Researcher: The target is a bacterial DUF4878 domain-containing protein: MKTRGLISRQVGSYGAATVLSVLTLAVFAYSKDTGPESTVRRYHQSIIDGEISDLAKVTIGTDGAQEQLRMIVTGALRQSEGVTLGRVRQDGREAYADVVYVLPGGRGMTTLRFMVRKPNLKWKIDSEGTLRLLSRMNQFE

The starting nanobody, numbered sequentially along its chain, is: QVQLQESGGGLVQAGGSLRLSCAASGNTSEINGIGWYRQAPGKEREFVAAIVNGVITHYADSVKGRFTISRDNAKNTVYLQMNSLKPEDTAVYYCASVGGDYWGQGTQVTVSS

Co-folded model of the target and the binder:
Amino acid sequence: MKTRGLISRQVGSYGAATVLSVLTLAVFAYSKDTGPESTVRRYHQSIIDGEISDLAKVTIGTDGAQEQLRMIVTGALRQSEGVTLGRVRQDGREAYADVVYVLPGGRGMTTLRFMVRKPNLKWKIDSEGTLRLLSRMNQFE
Amino acid sequence: QVQLQESGGGLVQAGGSLRLSCAASGNTSEINGIGWYRQAPGKEREFVAAIVNGVITHYADSVKGRFTISRDNAKNTVYLQMNSLKPEDTAVYYCASVGGDYWGQGTQVTVSS
């Protein structure tokens, strides 16, 4: 009945894309584990690992907003050969974090800007705020 | 004020194709993420496809491999190419900004058997 997932060959088929994403995020792992950078890293890692319960720990917003953002980021990760953290700007309990997705074949990069907030003790991605940023061109002046 | 306007709907035989357009007007230089949704009579509105930054795409499972979303680089116009249409694709199709702040009025797609 129970599948033996750890002895399956999942490393072989997902390995290159997953390894690149993990290695890119692992380079940023030397940052403190409590900031907006760490929150964005954990969000992406949870999607890569398929751990939906871990996503709920690092996001806020309606269920619909969380689901829509997850689908967009899943699409970005599937269509990219690498991911890296770009500029992060923090002002008190709010931050904006750029995540850069490297497109295959030298086709350049695309960037999603995440809104991250600290409503209490932990930083969380504001899914509704992030969706509004994604729906509009950058107006950061 | 942003307005979204769908076009390209109509009647088509099963197995046929249609291309829907979503044109944005007003302060449209600020719309980058667009999705398509559909609502059949008596059913809830459901997600179809979305495009962000002109490159990041996501599709509902029911349309993967049949529908393609794309964006015209110079125009705030998003297309939904619908191939291999089935009667169950019959619905009013809406475009909307990601996050739901702006919605079009809808265009009817009817697929006859």
């Amino acid at each position: 009945m129970k599948t033996r997932g750890l002895i399956s060959r999942q490393v072989g088929s997902y390995g290159a894309a997953t390894v690149l994403s993990v290695l890119t995020l692992a380079v940023f792992a030397y940052s403190k584990d409590t900031g907006p950078e760490s929150t964005v890293r954990r969000y992406h890692q949870s999607i890569i690992d398929g751990e939906i319960s871990d996503l709920a720990k690092v996001t806020i917003g309606t269920d619909g907003a969380q689901e829509q953002l997850r689908m967009i980021v899943t699409g970005a990760l599937r269509q990219s050969e690498g991911v890296t953290l770009g500029r992060v700007r923090q002002d008190g309990r709010e931050a904006y974090a750029d995540v850069v997705y490297v497109l295959p074949g030298g086709r350049g990069m695309t960037t999603l800007r995440f809104m991250v907030r600290k409503p209490n003790l932990k930083w969380k991605i504001d899914s509704e705020g992030t969706l509004r940023l994604l729906s509009r061109m950058n107006q950061f002046e | 004020q942003v307005q979204l306007q769908e076009s390209g709907g109509g009647l088509v035989q099963a197995g046929g194709s249609l291309r829907l357009s979503c044109a944005a007007s007003g302060n449209t230089s600020e719309i980058n993420g667009i999705g398509w949704y559909r609502q059949a009579p008596g059913k809830e509105r459901e997600f179809v496809a979305a495009i962000v930054n002109g490159v990041i795409t996501h599709y509902a499972d029911s349309v993967k491999g049949r529908f393609t979303i794309s964006r015209d680089n110079a125009k705030n116009t998003v297309y939904l190419q619908m191939n291999s249409l089935k009667p169950e694709d019959t619905a009013v199709y809406y475009c909307a900004s990601v996050g739901g702040d702006y919605w079009g009025q809808g265009t009817q797609v009817t697929v006859s058997s």

Modeller: All structures and binding effects here are predicted by computation rather than measured.

Researcher: The first trial pairs N32S in the binder's CDR1 with G99L in CDR3. What happens?

Modeller: Predicted affinity is far lower, so the starting design remains the reference. Binder N32 makes a backbone hydrogen bond with target S135 and rests against R136 and M137, while the backbone of binder G99 bonds to target Q68. The variant cannot be placed reliably on the target, and neither mutation can be blamed separately.

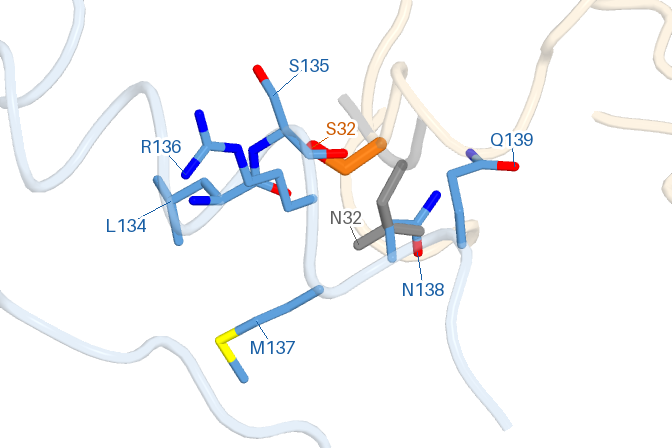
N32S near target residues L134 to Q139, with the old side chain gray, the new one orange and the target's residues blue. Throughout, dashed lines are the polar contacts of just the one model drawn; the description keeps to bonds found in a majority of the models.

Researcher: What about D101E with Y102D, both in CDR3?

Modeller: The pair ranks better and becomes the reference. Binder D101 and Y102 only grazed target R132 and R136, respectively. E101 now lies against R132 and forms salt bridges with both arginines, while D102 has no lasting contact. Glutamate's extra methylene plausibly brings its charge within reach, though this trial does not separate the two mutations.

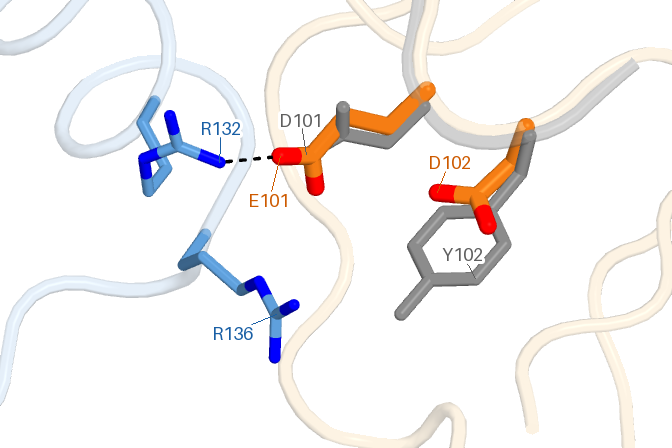
D101E and Y102D with target R132 and R136.

Researcher: How does V98W, also in CDR3, fare?

Modeller: It is strongly disfavored by the calculation and is dropped. Binder V98 sits against target I72 and L131. Tryptophan keeps both and adds Q68 and M71, but binder H58 loses its packing with target I72, as does binder E101 with target R132. The large ring may crowd the interface at its neighbours' expense.

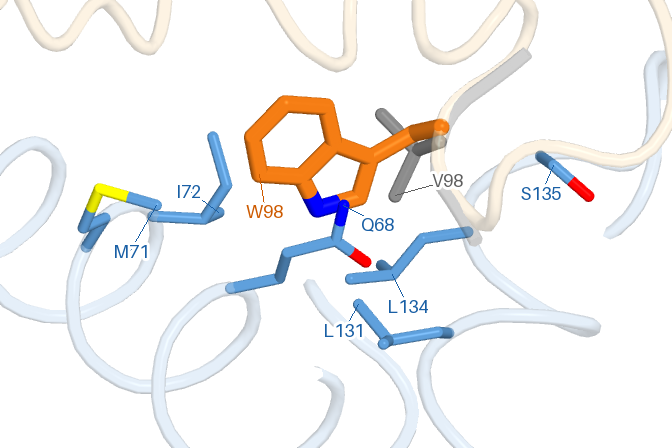
V98W with target Q68, M71, I72, L131, L134 and S135.

Researcher: And G33A in CDR1 together with I56V in CDR2?

Modeller: That ranks far worse, and the reference stands. Binder G33 bonds backbone to backbone with target L134, and binder I56 fits against target A76, T110 and L112. An added methyl might obstruct the backbone approach, or valine might underfill its patch, but the variant has no dependable pose to show either.

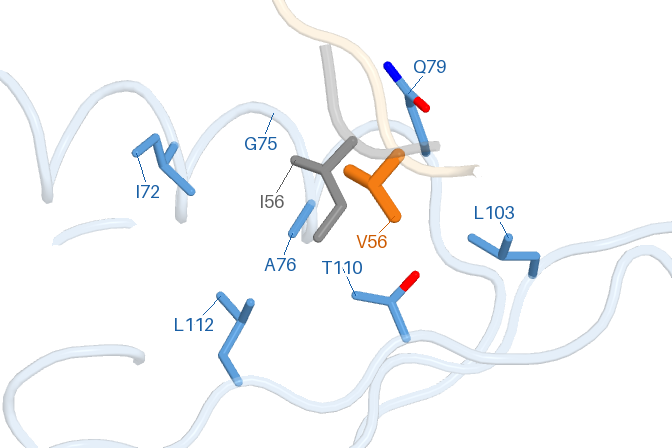
I56V with target residues including I72, A76, T110 and L112.

Researcher: What does E30Q do in CDR1?

Modeller: Predicted affinity is about the same, so E30 stays. In the reference it only brushes target S135, R136, M137 and Q139. Glutamine shows a backbone hydrogen bond with M137, which glutamate also made in the starting design. The charge here seems to matter little.

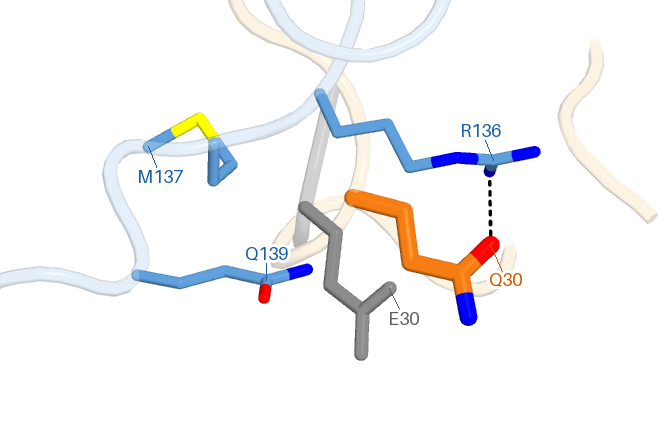
E30Q with target R136, M137 and Q139.

Researcher: How about H58W in CDR2?

Modeller: The modelled interaction gets weaker, and the mutation is not kept. Binder H58 lies against target M71 and I72, and tryptophan reaches Q68 as well. Meanwhile binder V98 shifts from target L131 to L134 and S135. The bigger ring may be more than this spot on the helix comfortably accommodates.

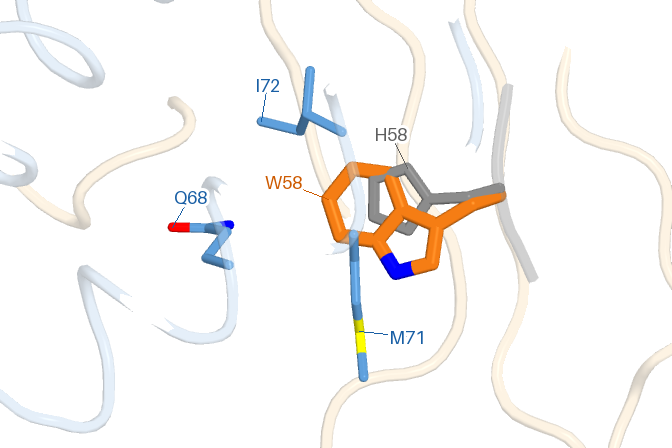
H58W with target Q68, M71 and I72.

Researcher: And H58V at the same position?

Modeller: This is favored by the calculation and becomes the reference. Valine retains the contacts with target M71 and I72, although binder V55 loses its backbone bond to target Q79. Binder V98 shifts just as it did with tryptophan, so that shift alone cannot explain the gain. More likely, a compact nonpolar side chain suits these two hydrophobic residues better than a ring does.

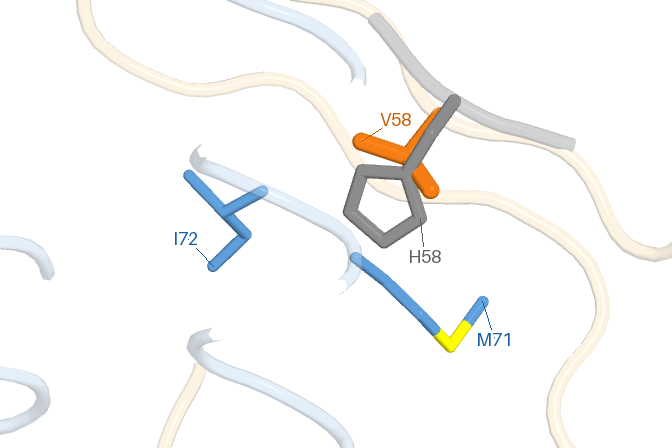
H58V with target M71 and I72.

Researcher: What comes of combining I31V and G33F in CDR1?

Modeller: The modelled interaction gets much weaker, so both are discarded. Binder position 31 skims target S135 with either residue. F33 gains packing against target I72 and S135 but gives up glycine's backbone bonds with L134 and S135. Neighbouring binder N32 also loses its bond to target L134 and its contact with R136. The phenyl ring probably disrupts the close backbone pairing.

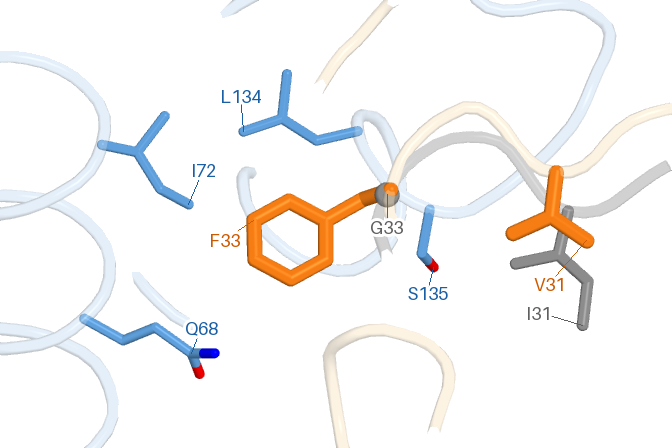
G33F and I31V with target Q68, I72, L134 and S135.

Researcher: Suppose N32S is paired with N53Y in CDR2?

Modeller: The design ranks far worse than the reference and is set aside. Binder N32 bonds to the backbone of target L134 and S135, and binder N53 to target T110 and the backbone of T111. Serine is shorter and tyrosine much bulkier, so either could spoil that hydrogen-bond geometry. With no trustworthy pose for the variant, this remains an inference.

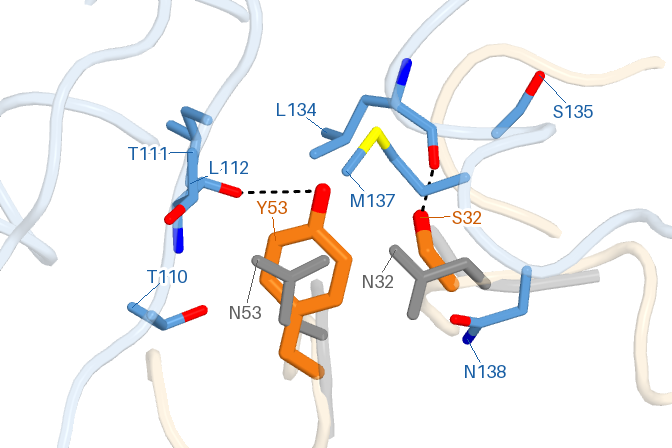
N53Y and N32S with target residues including T110, T111, L134 and S135.

Researcher: What if D102Y restores the original tyrosine in CDR3?

Modeller: The ranking is essentially unchanged, and D102 is retained. Aspartate had no steady partner, whereas tyrosine hydrogen-bonds to target R136. Binder G99 and E101 gain bonds to target S135, while E101 loses its salt bridge with target R132. This tolerance at position 102 suggests that D101E supplied the earlier gain, though the R132 bridge itself appears replaceable.

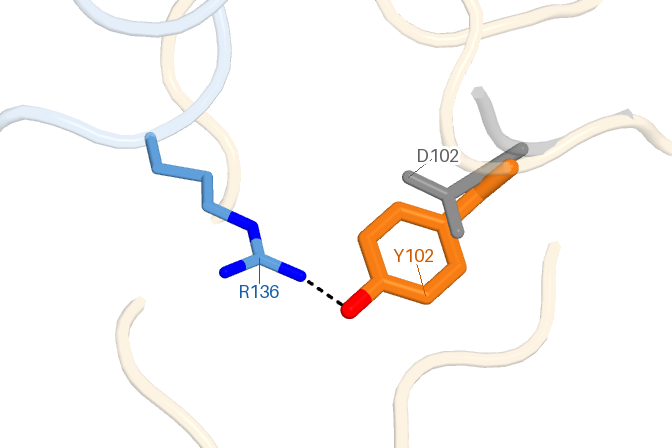
D102Y with target R136.

Researcher: How do I31V in CDR1 and I56L in CDR2 do together?

Modeller: Predicted affinity hardly moves, so the reference keeps both isoleucines. Binder V31 stays peripheral, grazing target S135 and M137. Binder L56 covers target A76, T110 and L112 as isoleucine did, and contacts elsewhere are both gained and lost. A similarly sized hydrophobe seems acceptable at 56. The tolerance of I31V here also points to G33F as the likelier problem in the earlier pair.

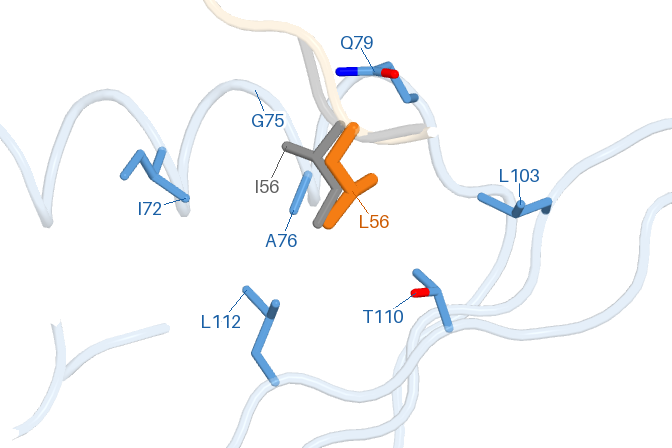
I56L with target residues including I72, A76, T110 and L112.

Researcher: What about N32L with I56K, in those same two loops?

Modeller: The calculation strongly disfavors them, and neither is carried forward. No reliable bound arrangement emerges. Leucine cannot reproduce the side-chain bond from binder N32 to the backbone of target L134, and lysine would put a charge where binder I56 meets the largely nonpolar target patch of A76, T110 and L112. Either could account for the loss.

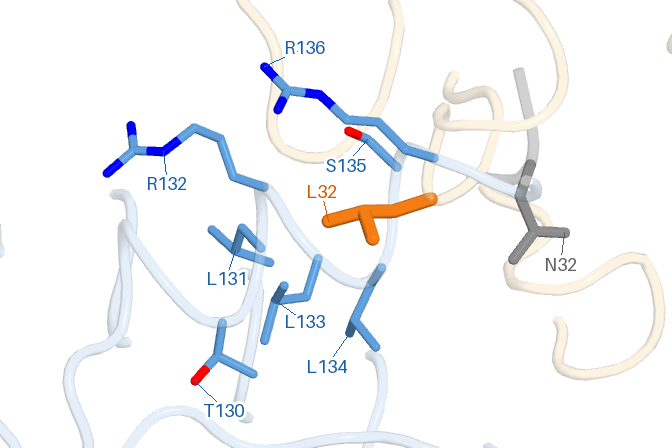
N32L, laid onto the earlier design's pose, with target residues T130 to R136.

Researcher: And E30R with G33H, both in CDR1?

Modeller: Predicted affinity is much lower, leaving the reference in place. Binder R30 loses glutamate's contact with target M137. Binder H33 touches target L134 and bonds to its backbone, but glycine's backbone-to-backbone bonds are gone, as are the bonds from binder N32 to target L134 and S135. This resembles G33F and suggests little room for a side chain at 33, although arginine may contribute too.

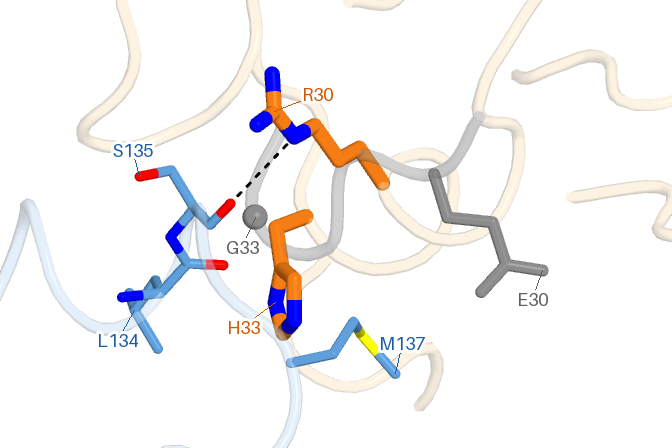
G33H and E30R with target L134, S135 and M137.

Researcher: What happens with G54N and V58A in CDR2?

Modeller: The modelled interaction gets stronger, making this the reference. Binder position 54 has no persistent target contact before or after, and A58 still meets target M71 and I72. Binder framework residues Y37 and F47 now pack against target Q68, and binder A50 against target I72. Some contacts go, including the bonds from binder G33 to target S135 and from binder T57 to target Q79. Alanine may let this face settle closer to the helix, which fits the size trend at 58, but G54N could also help by shaping the loop.

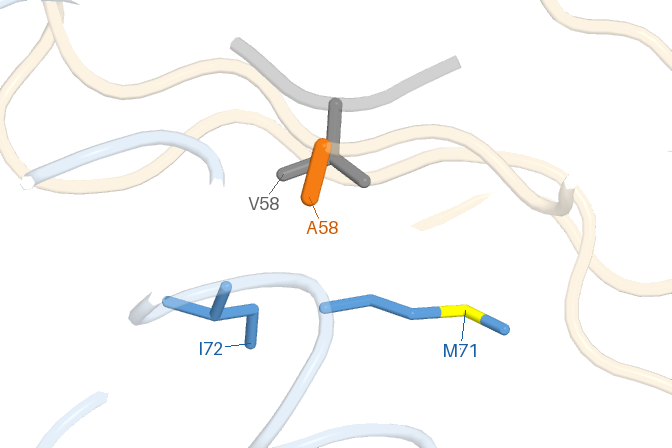
V58A with target M71 and I72.

Researcher: How does the adjacent mutation Y59K fare?

Modeller: It ranks about level with the reference, so Y59 stays. Both side chains only skim target M71, which may be why the swap matters little. Binder A50 loses its contact with target I72 at no evident cost.

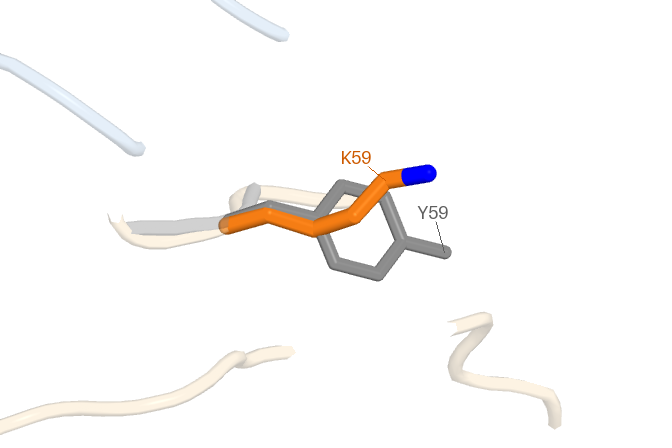
Y59K, with no target residue close enough to be drawn.

Researcher: Which design is best overall?

Modeller: The one carrying G54N, H58A, D101E and Y102D, which ranks far better than the start and has a confidently predicted interface: QVQLQESGGGLVQAGGSLRLSCAASGNTSEINGIGWYRQAPGKEREFVAAIVNNVITAYADSVKGRFTISRDNAKNTVYLQMNSLKPEDTAVYYCASVGGEDWGQGTQVTVSS

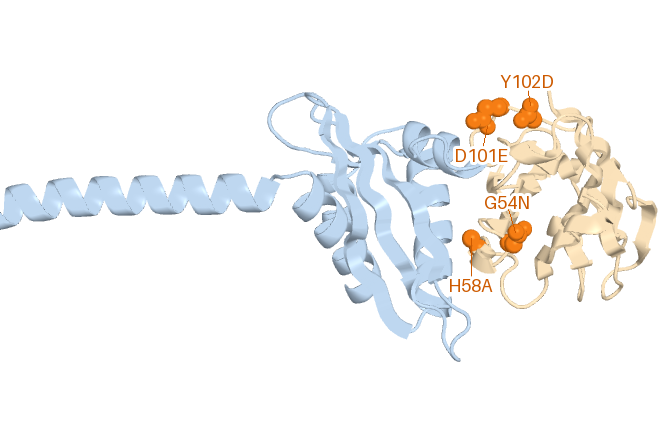
The whole final complex, with the target pale blue, the binder pale orange and the side chains that differ from the start as orange spheres.

Researcher: What does this target want from a binder?

Modeller: The predictions favor close backbone pairing between CDR1 and target L134 and S135, with asparagine at binder position 32 and glycine at 33. In CDR2 they favor designs that keep N53 bonded to target T110 and T111, and isoleucine or leucine at 56 against target A76, T110 and L112. These preferences come from paired mutations, so each residue's share is uncertain.

Against target Q68, M71 and I72, they favor a small nonpolar residue at binder position 58, with binder Y37, F47, A50 and V52 packing alongside. In CDR3 they favor valine over tryptophan at 98, and probably glutamate at 101, within reach of target R132, S135 and R136. In the final model, binder E101 bonds to S135 while binder D102 makes the salt bridge with R136.

Binder positions 30, 31, 59 and 102 each tolerate at least one substitution. The changes to avoid, by these predictions, are tryptophan at 58 or 98, a side chain at 33, replacement of the asparagines at 32 and 53, and possibly a charge at 56.